Q: The target is a Kelch repeat-containing protein from Paenibacillus: MGGYTGNAFSWTGGSSVNNVEVYNTQTDTWSVRKAMPQALGSLTSVLHKGKIYVFGGVTTNTRSVATVQVYDPASDSWSTKKPMPNTLHGSSAVVHKDKIYLVAGRHIDNNSNVSLNTFLEYDLDNDNWST

The starting minibinder is: MYLFEVPVGADGKPFDQPPSEDSPYYTYFILPETEEEAKKVIEEAKKKNPNFGKRLEAKLKKMQ

Backbone model:
């Protein structure tokens, strides 16, 4: 019967590496959605009220970013929110009510390569940061 | 809805773990809508990398 015919792990390598995939239960297939605009490793992501919030990460040039990117599956679109007060990758996230807390992590740029004692609070309702 | 992050190299193949926390890699997102879809993703991941698949399985249990 309609067996699993698509999957995130069937590609042979190459150019499509920062994708989003969604499963279609009616066709038993996976579909590829809009790619995250910037390739990032060691990012922190949170699923909240049906959207993906992506905090920071490290670029292919090994530089931490402060960006907050949000994917909305309903519209298949990426948008940005207020950036973090500082660049950050590899942090841990905890969601509590409508706040997201980011802790620890690292920072790398041309001048520094350090572990951080990060404690940041993101207010999802107001798109605002506190420390 | 469920969220899996898959670290992926430039060759498009997933890692179990990156070489270091500072390593630049691509992040692939998989968004199963149901637990059954999430389990299908886990089974495919186990076929390609058993340790990575077990990590996704543990993550699913924490979401429940």
């Amino acid at each position: 019967m309609g067996g699993y015919t698509g999957n995130a792990f069937s590609w042979t390598g190459g150019s499509s590496v920062n994708n989003v995939e969604v499963y279609n239960t009616q066709t038993d297939t996976w579909s590829v959605r809009k790619a995250m605009p910037q390739a990032l490793g060691s990012l922190t992501s949170v699923l909240h009220k049906g959207k993906i919030y992506v905090f920071g990460g490290v670029t292919t040039n090994t530089r931490s970013v402060a960006t907050v990117q949000v994917y909305d599956p309903a519209s298949d679109s990426w948008s940005t929110k207020k950036p973090m007060p500082n660049t950050l990758h590899g942090s841990s996230a905890v969601v509590h009510k409508d706040k997201i807390y980011l802790v620890a992590g690292r920072h790398i740029d041309n001048n520094s390569n350090v572990s951080l004692n990060t404690f940041l609070e993101y207010d999802l309702d107001n798109d605002n940061w506190s420390t | 809805m469920y969220l899996f992050e898959v670290p992926v190299g430039a060759d498009g193949k997933p890692f179990d773990q990156p070489p270091s926390e500072d390593s630049p890699y691509y992040t692939y997102f998989i968004l199963p809508e149901t637990e059954e879809e999430a389990k299908k993703v886990i089974e495919e991941a186990k076929k390609k990398n058993p340790n990575f698949g077990k990590r996704l399985e543990a993550k699913l249990k924490k979401m429940q």

The structures and binding effects that follow may be plausible, but all are computed, not measured.

Does the first step, p.Glu37Asp in the binder's first helix, make it less effective at binding the target?

A: No, it is predicted to be about equally effective. The shorter acid still rests against target Tyr23 and Thr25 and adds a hydrogen bond to Thr25, with no evident benefit. The starting design remains the running best.

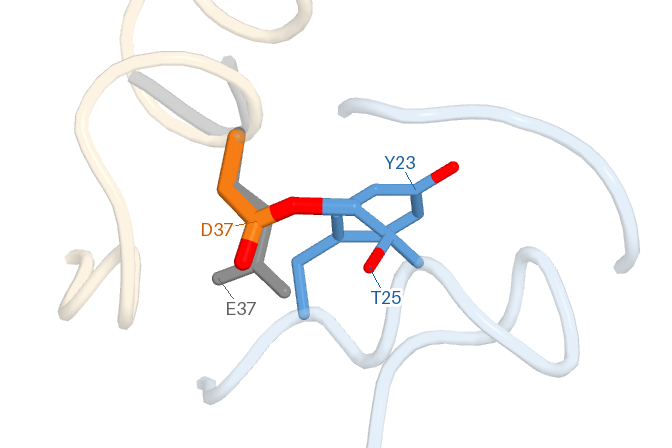
Binder p.Glu37Asp beside target Tyr23 and Thr25, with the old side chain gray, the new one orange and the target's residues blue. Here and below, any dashes link polar atoms that lie close in one sampled model; a bond that most other predictions lack is treated as absent in the text.

Q: What does p.Thr27Trp, in the binder's second strand, do to the interaction?

A: It loosens the predicted interaction. Binder Thr27 hydrogen bonds to the backbone of target Leu40 and touches target Leu43, whereas the variant cannot be placed reliably. A bulky indole may not fit where the backbones run so close.

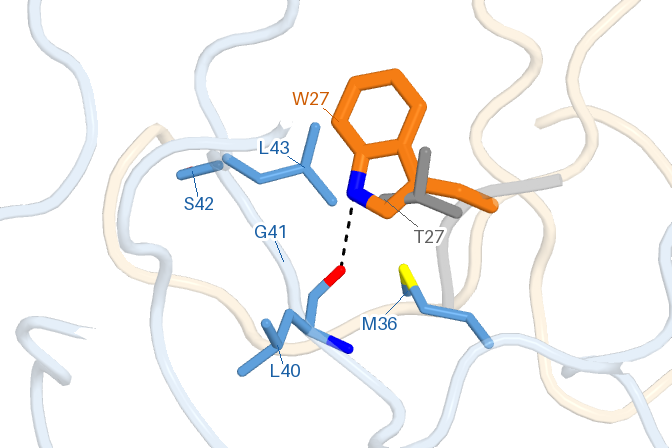
Binder p.Thr27Trp with target Met36, Leu40, Gly41, Ser42 and Leu43.

Q: Is the p.Glu5Gly variant a stronger binder than the running best?

A: No, it is predicted to be far weaker. Glu5, in the binder's first strand, hydrogen bonds to both the side chain and backbone of target Ser45. With glycine, no dependable binding arrangement emerges. Losing those bonds is a likely cause, and glycine's flexibility may also unsettle the strand.

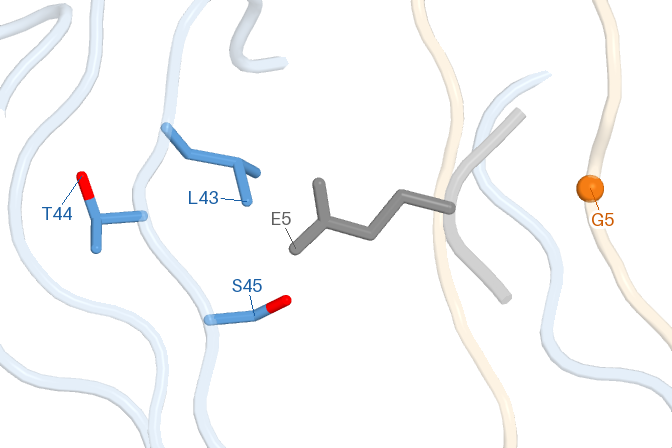
Binder p.Glu5Gly, overlaid on the earlier pose, with target Leu43, Thr44 and Ser45.

Q: Does pairing p.Glu5Lys with p.Gly12Phe make the binder less effective?

A: Yes, far less effective in the prediction, with its placement uncertain. Lysine cannot accept hydrogen bonds from target Ser45 as glutamate can. Phenylalanine adds bulk to a binder loop where the Gly12 backbone bonds to target Trp11. Either mutation, or both, could be responsible.

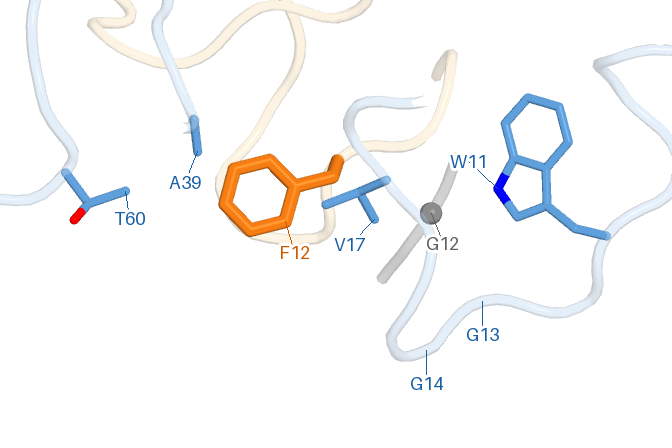
Binder p.Gly12Phe, overlaid on the earlier pose, with target residues including Trp11, Gly13 and Gly14.

Q: Say what p.Phe29Ala, in the second strand, does to the interaction.

A: It greatly loosens the modelled interaction. Binder Phe29 pairs its backbone with target Asn19 and Glu21 and sets its ring among target Val20, Met36, Leu43, Val54 and Trp78. The variant has no convincing bound position, probably because a methyl group leaves that hydrophobic pocket largely empty.

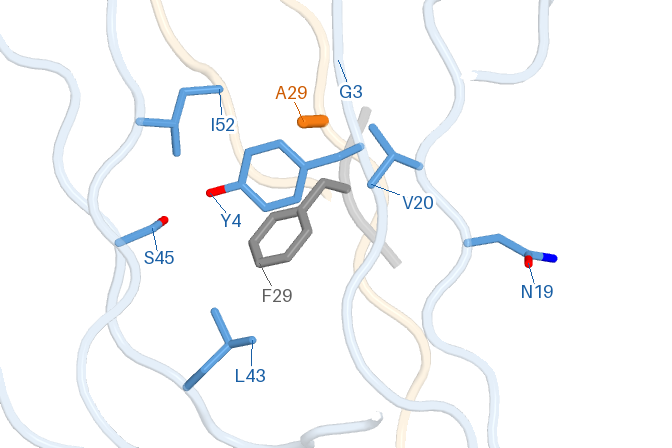
Binder p.Phe29Ala with target residues including Asn19, Val20, Leu43 and Ile52.

Q: Does the loop mutation p.Asp11Leu give a stronger binder than the running best?

A: No, predicted binding is far weaker. Binder Asp11 only grazes target Gly13 and Gly14, and the variant's contacts are too uncertain to describe. So light a touch does not explain so large a loss.

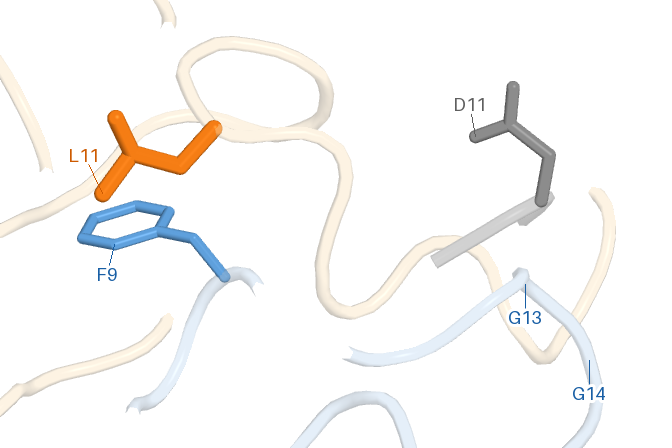
Binder p.Asp11Leu, overlaid on the earlier pose, with target Phe9, Gly13 and Gly14.

Q: Does p.Leu3His, near the binder's amino terminus, render it less effective?

A: No, it is expected to bind about as well. Binder Leu3 lies against target Ser45, Leu47 and Ile52. Histidine keeps the Leu47 and Ile52 contacts, reaches target Val46 and hydrogen bonds to Ser45, while binder Tyr28 picks up target Val17. The polar bond may offset the lost hydrophobicity. The mutation is not kept.

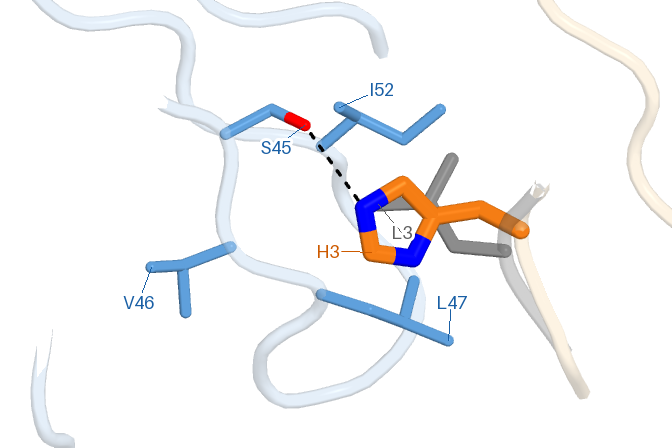
Binder p.Leu3His with target Ser45, Val46, Leu47 and Ile52.

Q: How does p.Asp11Gln affect the interaction?

A: It loosens the computed interaction, though less than leucine does. The faint contact with target Gly13 and Gly14 again gives way to an uncertain placement. Since polar and hydrophobic replacements both lose ground, aspartate's charge or short reach may help shape the binder's own loop.

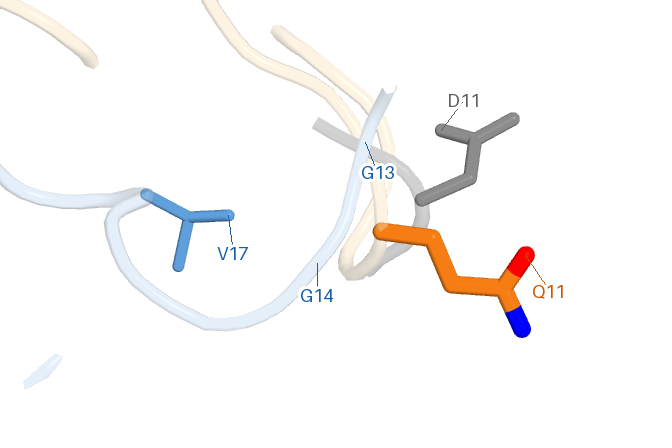
Binder p.Asp11Gln, overlaid on the earlier pose, with target Gly13, Gly14 and Val17.

Q: Is the p.Thr27Asp variant stronger than the running best?

A: No, it is modelled as weaker, and whether it keeps the contacts with target Leu40 and Leu43 is unclear. Taken with tryptophan, this suggests that the site suits a small, uncharged residue that favors a strand, as threonine does.

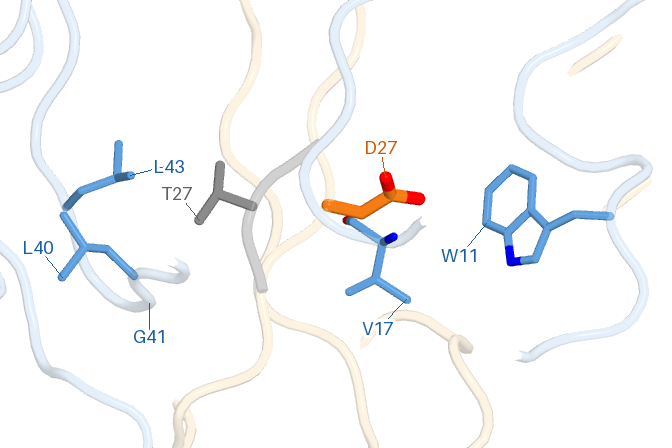
Binder p.Thr27Asp, overlaid on the earlier pose, with target residues including Leu40, Gly41 and Leu43.

Q: Does p.Ile30Tyr, further along that strand, make the binder less effective?

A: Yes, predicted binding falls sharply. Binder Ile30 nestles against target Ala8 and Trp30, while the tyrosine variant finds no trustworthy fit. The longer ring and its polar tip may be awkward in a space suited to a compact hydrophobic group.

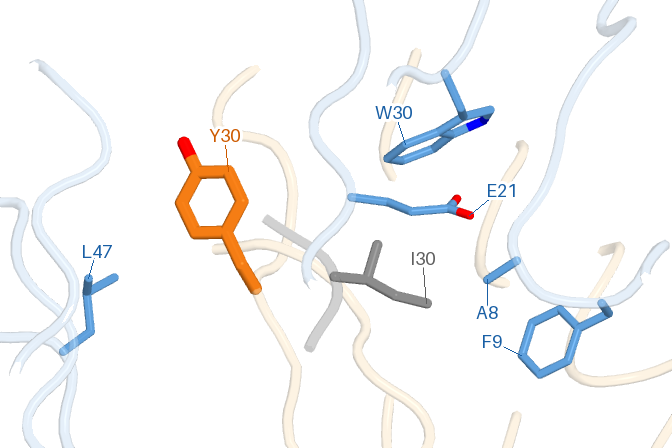
Binder p.Ile30Tyr, overlaid on the earlier pose, with target residues including Ala8, Phe9 and Trp30.

Q: Say what p.Glu37Pro does to the interaction.

A: It is predicted to loosen it. Binder Glu37 leans on target Tyr23 and Thr25, but with proline the complex is poorly defined. Aspartate is tolerated here, so the trouble may be the lost charge or proline's constraint on the helix backbone. The starting design is still the running best.

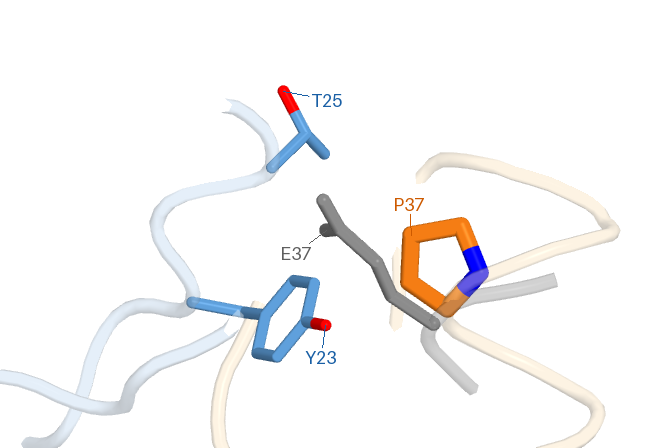
Binder p.Glu37Pro, overlaid on the earlier pose, with target Tyr23 and Thr25.

Q: Is the p.Ala10Lys variant a stronger binder than the running best?

A: Yes, it is predicted to be stronger, and it becomes the running best. Ala10, in a binder loop, just brushes target Gly14 and Val17, and lysine only skims Val17. These contacts do not account for the gain.

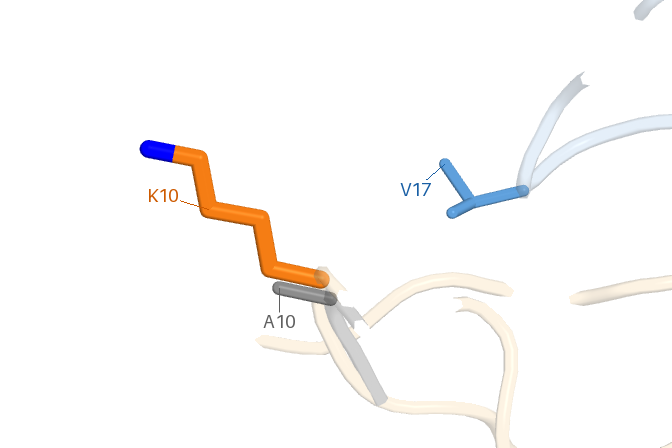
Binder p.Ala10Lys with target Val17.

Q: Does adding p.Tyr26Phe, in the second strand, render the binder less effective?

A: Yes, less effective as modelled, so tyrosine stays. Either ring touches target Val17, Ala39 and Thr60. Elsewhere, however, binder Phe29, Ile30 and Pro32 lose contact with target Ile52, Ala8 and Trp30, respectively. The hydroxyl may help seat the strand indirectly, though it shows no hydrogen bond to the target.

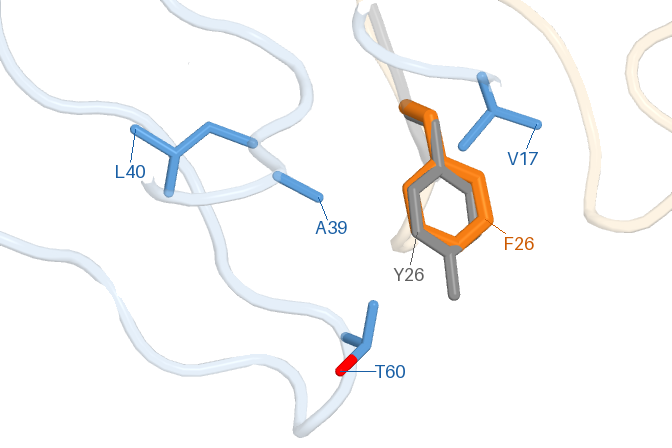
Binder p.Tyr26Phe with target Val17, Ala39, Leu40 and Thr60.

Q: What does the loop mutation p.Asp22Gly do to the interaction?

A: It loosens the predicted interaction and is dropped. Binder Asp22 forms a salt bridge with target Arg106, hydrogen bonds to target His89 and touches target Ile108. Glycine offers only a backbone hydrogen bond to target Ser42. Binder Glu21 and Tyr25 lose their own bonds to that serine, and binder Pro14 parts from target Trp11. The acid seems to anchor this loop beside the arginine's positive charge.

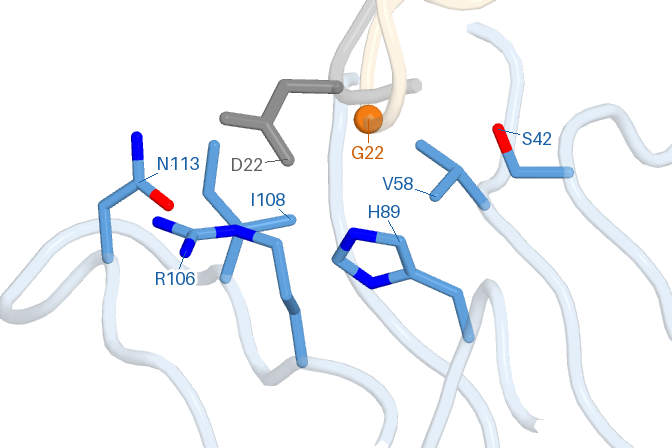
Binder p.Asp22Gly with target residues including Ser42, His89, Arg106 and Ile108.

Q: Is a variant with both p.Tyr28Lys and p.Glu44Leu stronger than the running best?

A: Yes, computed binding is stronger, and both mutations join p.Ala10Lys in the running best. In the binder's second strand, Tyr28 touches target Ala8 and Asn19 and hydrogen bonds to target Glu21. Lysine instead makes a salt bridge with that glutamate and touches target Val17. In the first helix, binder Glu44 lies against target Tyr4 and Phe9, whereas leucine meets target Tyr23.

Elsewhere, binder Glu5 engages target Ser45 more fully and binder Leu31 reaches target Pro73, while binder Pro32 and Glu37 leave target Trp30 and Tyr23, respectively. Pairing opposite charges could help, as could putting a nonpolar side chain on an aromatic surface, but this step cannot separate the two.

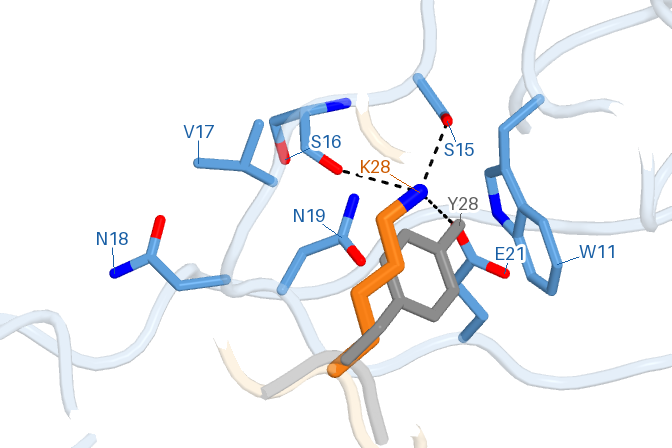
Binder p.Tyr28Lys with target residues including Val17, Asn19 and Glu21.

Q: Does p.Phe29Leu make the binder less effective?

A: Yes, it is predicted to be far less effective, so phenylalanine stays. Leucine keeps the backbone bonds to target Asn19 and Glu21 and still touches target Val20 and Trp78, but loses target Met36, Leu43, Ile52 and Val54. New contacts from binder Tyr25 to target Ser42 and binder Leu31 to target Tyr71 do not compensate. As with alanine, the pocket appears underfilled.

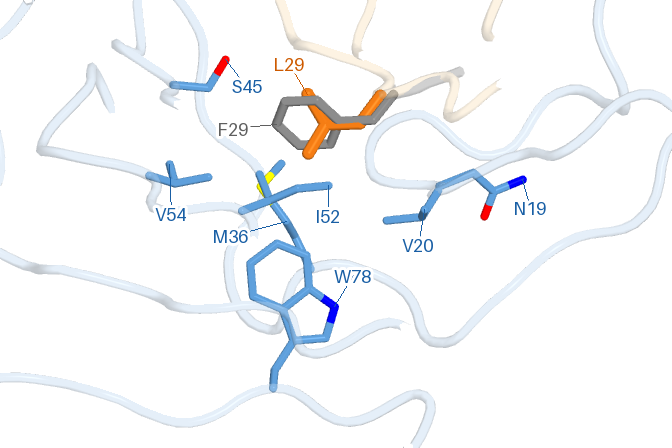
Binder p.Phe29Leu with target residues including Val20, Met36, Ile52, Val54 and Trp78.

Q: Say what p.Lys48Glu, in the first helix, does to the interaction.

A: It tightens the modelled interaction and is carried forward. Both side chains rest on target Phe9, so the local contact does not explain the gain. Binder Val6 now meets target Phe9, binder Lys28 hydrogen bonds to the backbone of target Ala8, and binder Phe29 reaches target Ser45, where binder Glu5 loses packing but keeps its hydrogen bonds. The charge reversal may subtly shift how the binder sits.

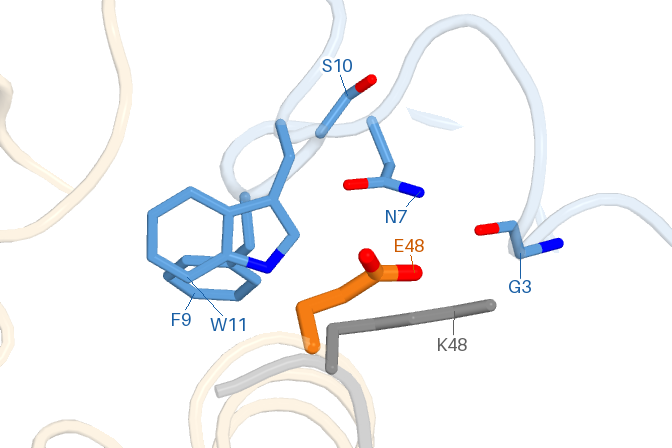
Binder p.Lys48Glu with target residues including Asn7, Phe9 and Ser10.

Q: Which design is best overall?

A: The one carrying p.Ala10Lys, p.Tyr28Lys, p.Glu44Leu and p.Lys48Glu. It is predicted to bind far better than the start, and its interface is modelled with confidence.

Its sequence is: MYLFEVPVGKDGKPFDQPPSEDSPYYTKFILPETEEEAKKVIELAKKENPNFGKRLEAKLKKMQ

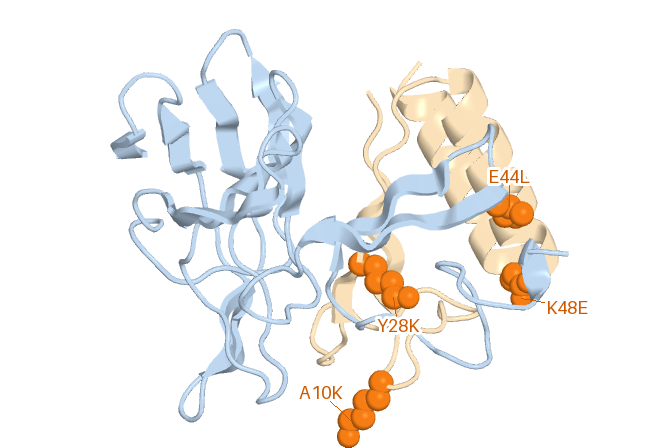
The whole final complex, with the target pale blue, the binder pale orange and side chains that differ from the start as orange spheres.

Q: What does this target want from a binder?

A: The predictions favor a binder strand whose backbone bonds to target Asn19, Glu21 and Leu40, with binder Phe29 filling the hydrophobic pocket around target Val20, Met36 and Trp78. Along that strand they prefer tyrosine at 26, a small uncharged threonine at 27 and a compact hydrophobic isoleucine at 30. Acidic side chains appear to supply further anchors: binder Glu5 at target Ser45, and binder Desp22 at target His89 and Arg106.

They also favor binder Lys28, facing target Glu21, together with binder Leu44, which in the final design lies among the rings of target Phe9, Tyr23 and Trp30. That benefit is seen only for the pair. Binder Lys10, Asp11 and Glu48 are preferred for reasons their direct contacts leave open, while binder position 3 tolerates histidine and position 37 aspartate.

The predictions argue against shrinking binder Phe29, putting glycine at 5 or 22, replacing Asp11 or removing the hydroxyl at 26. They likewise advise against a large ring at 27 or 30, an acid at 27 and proline at 37.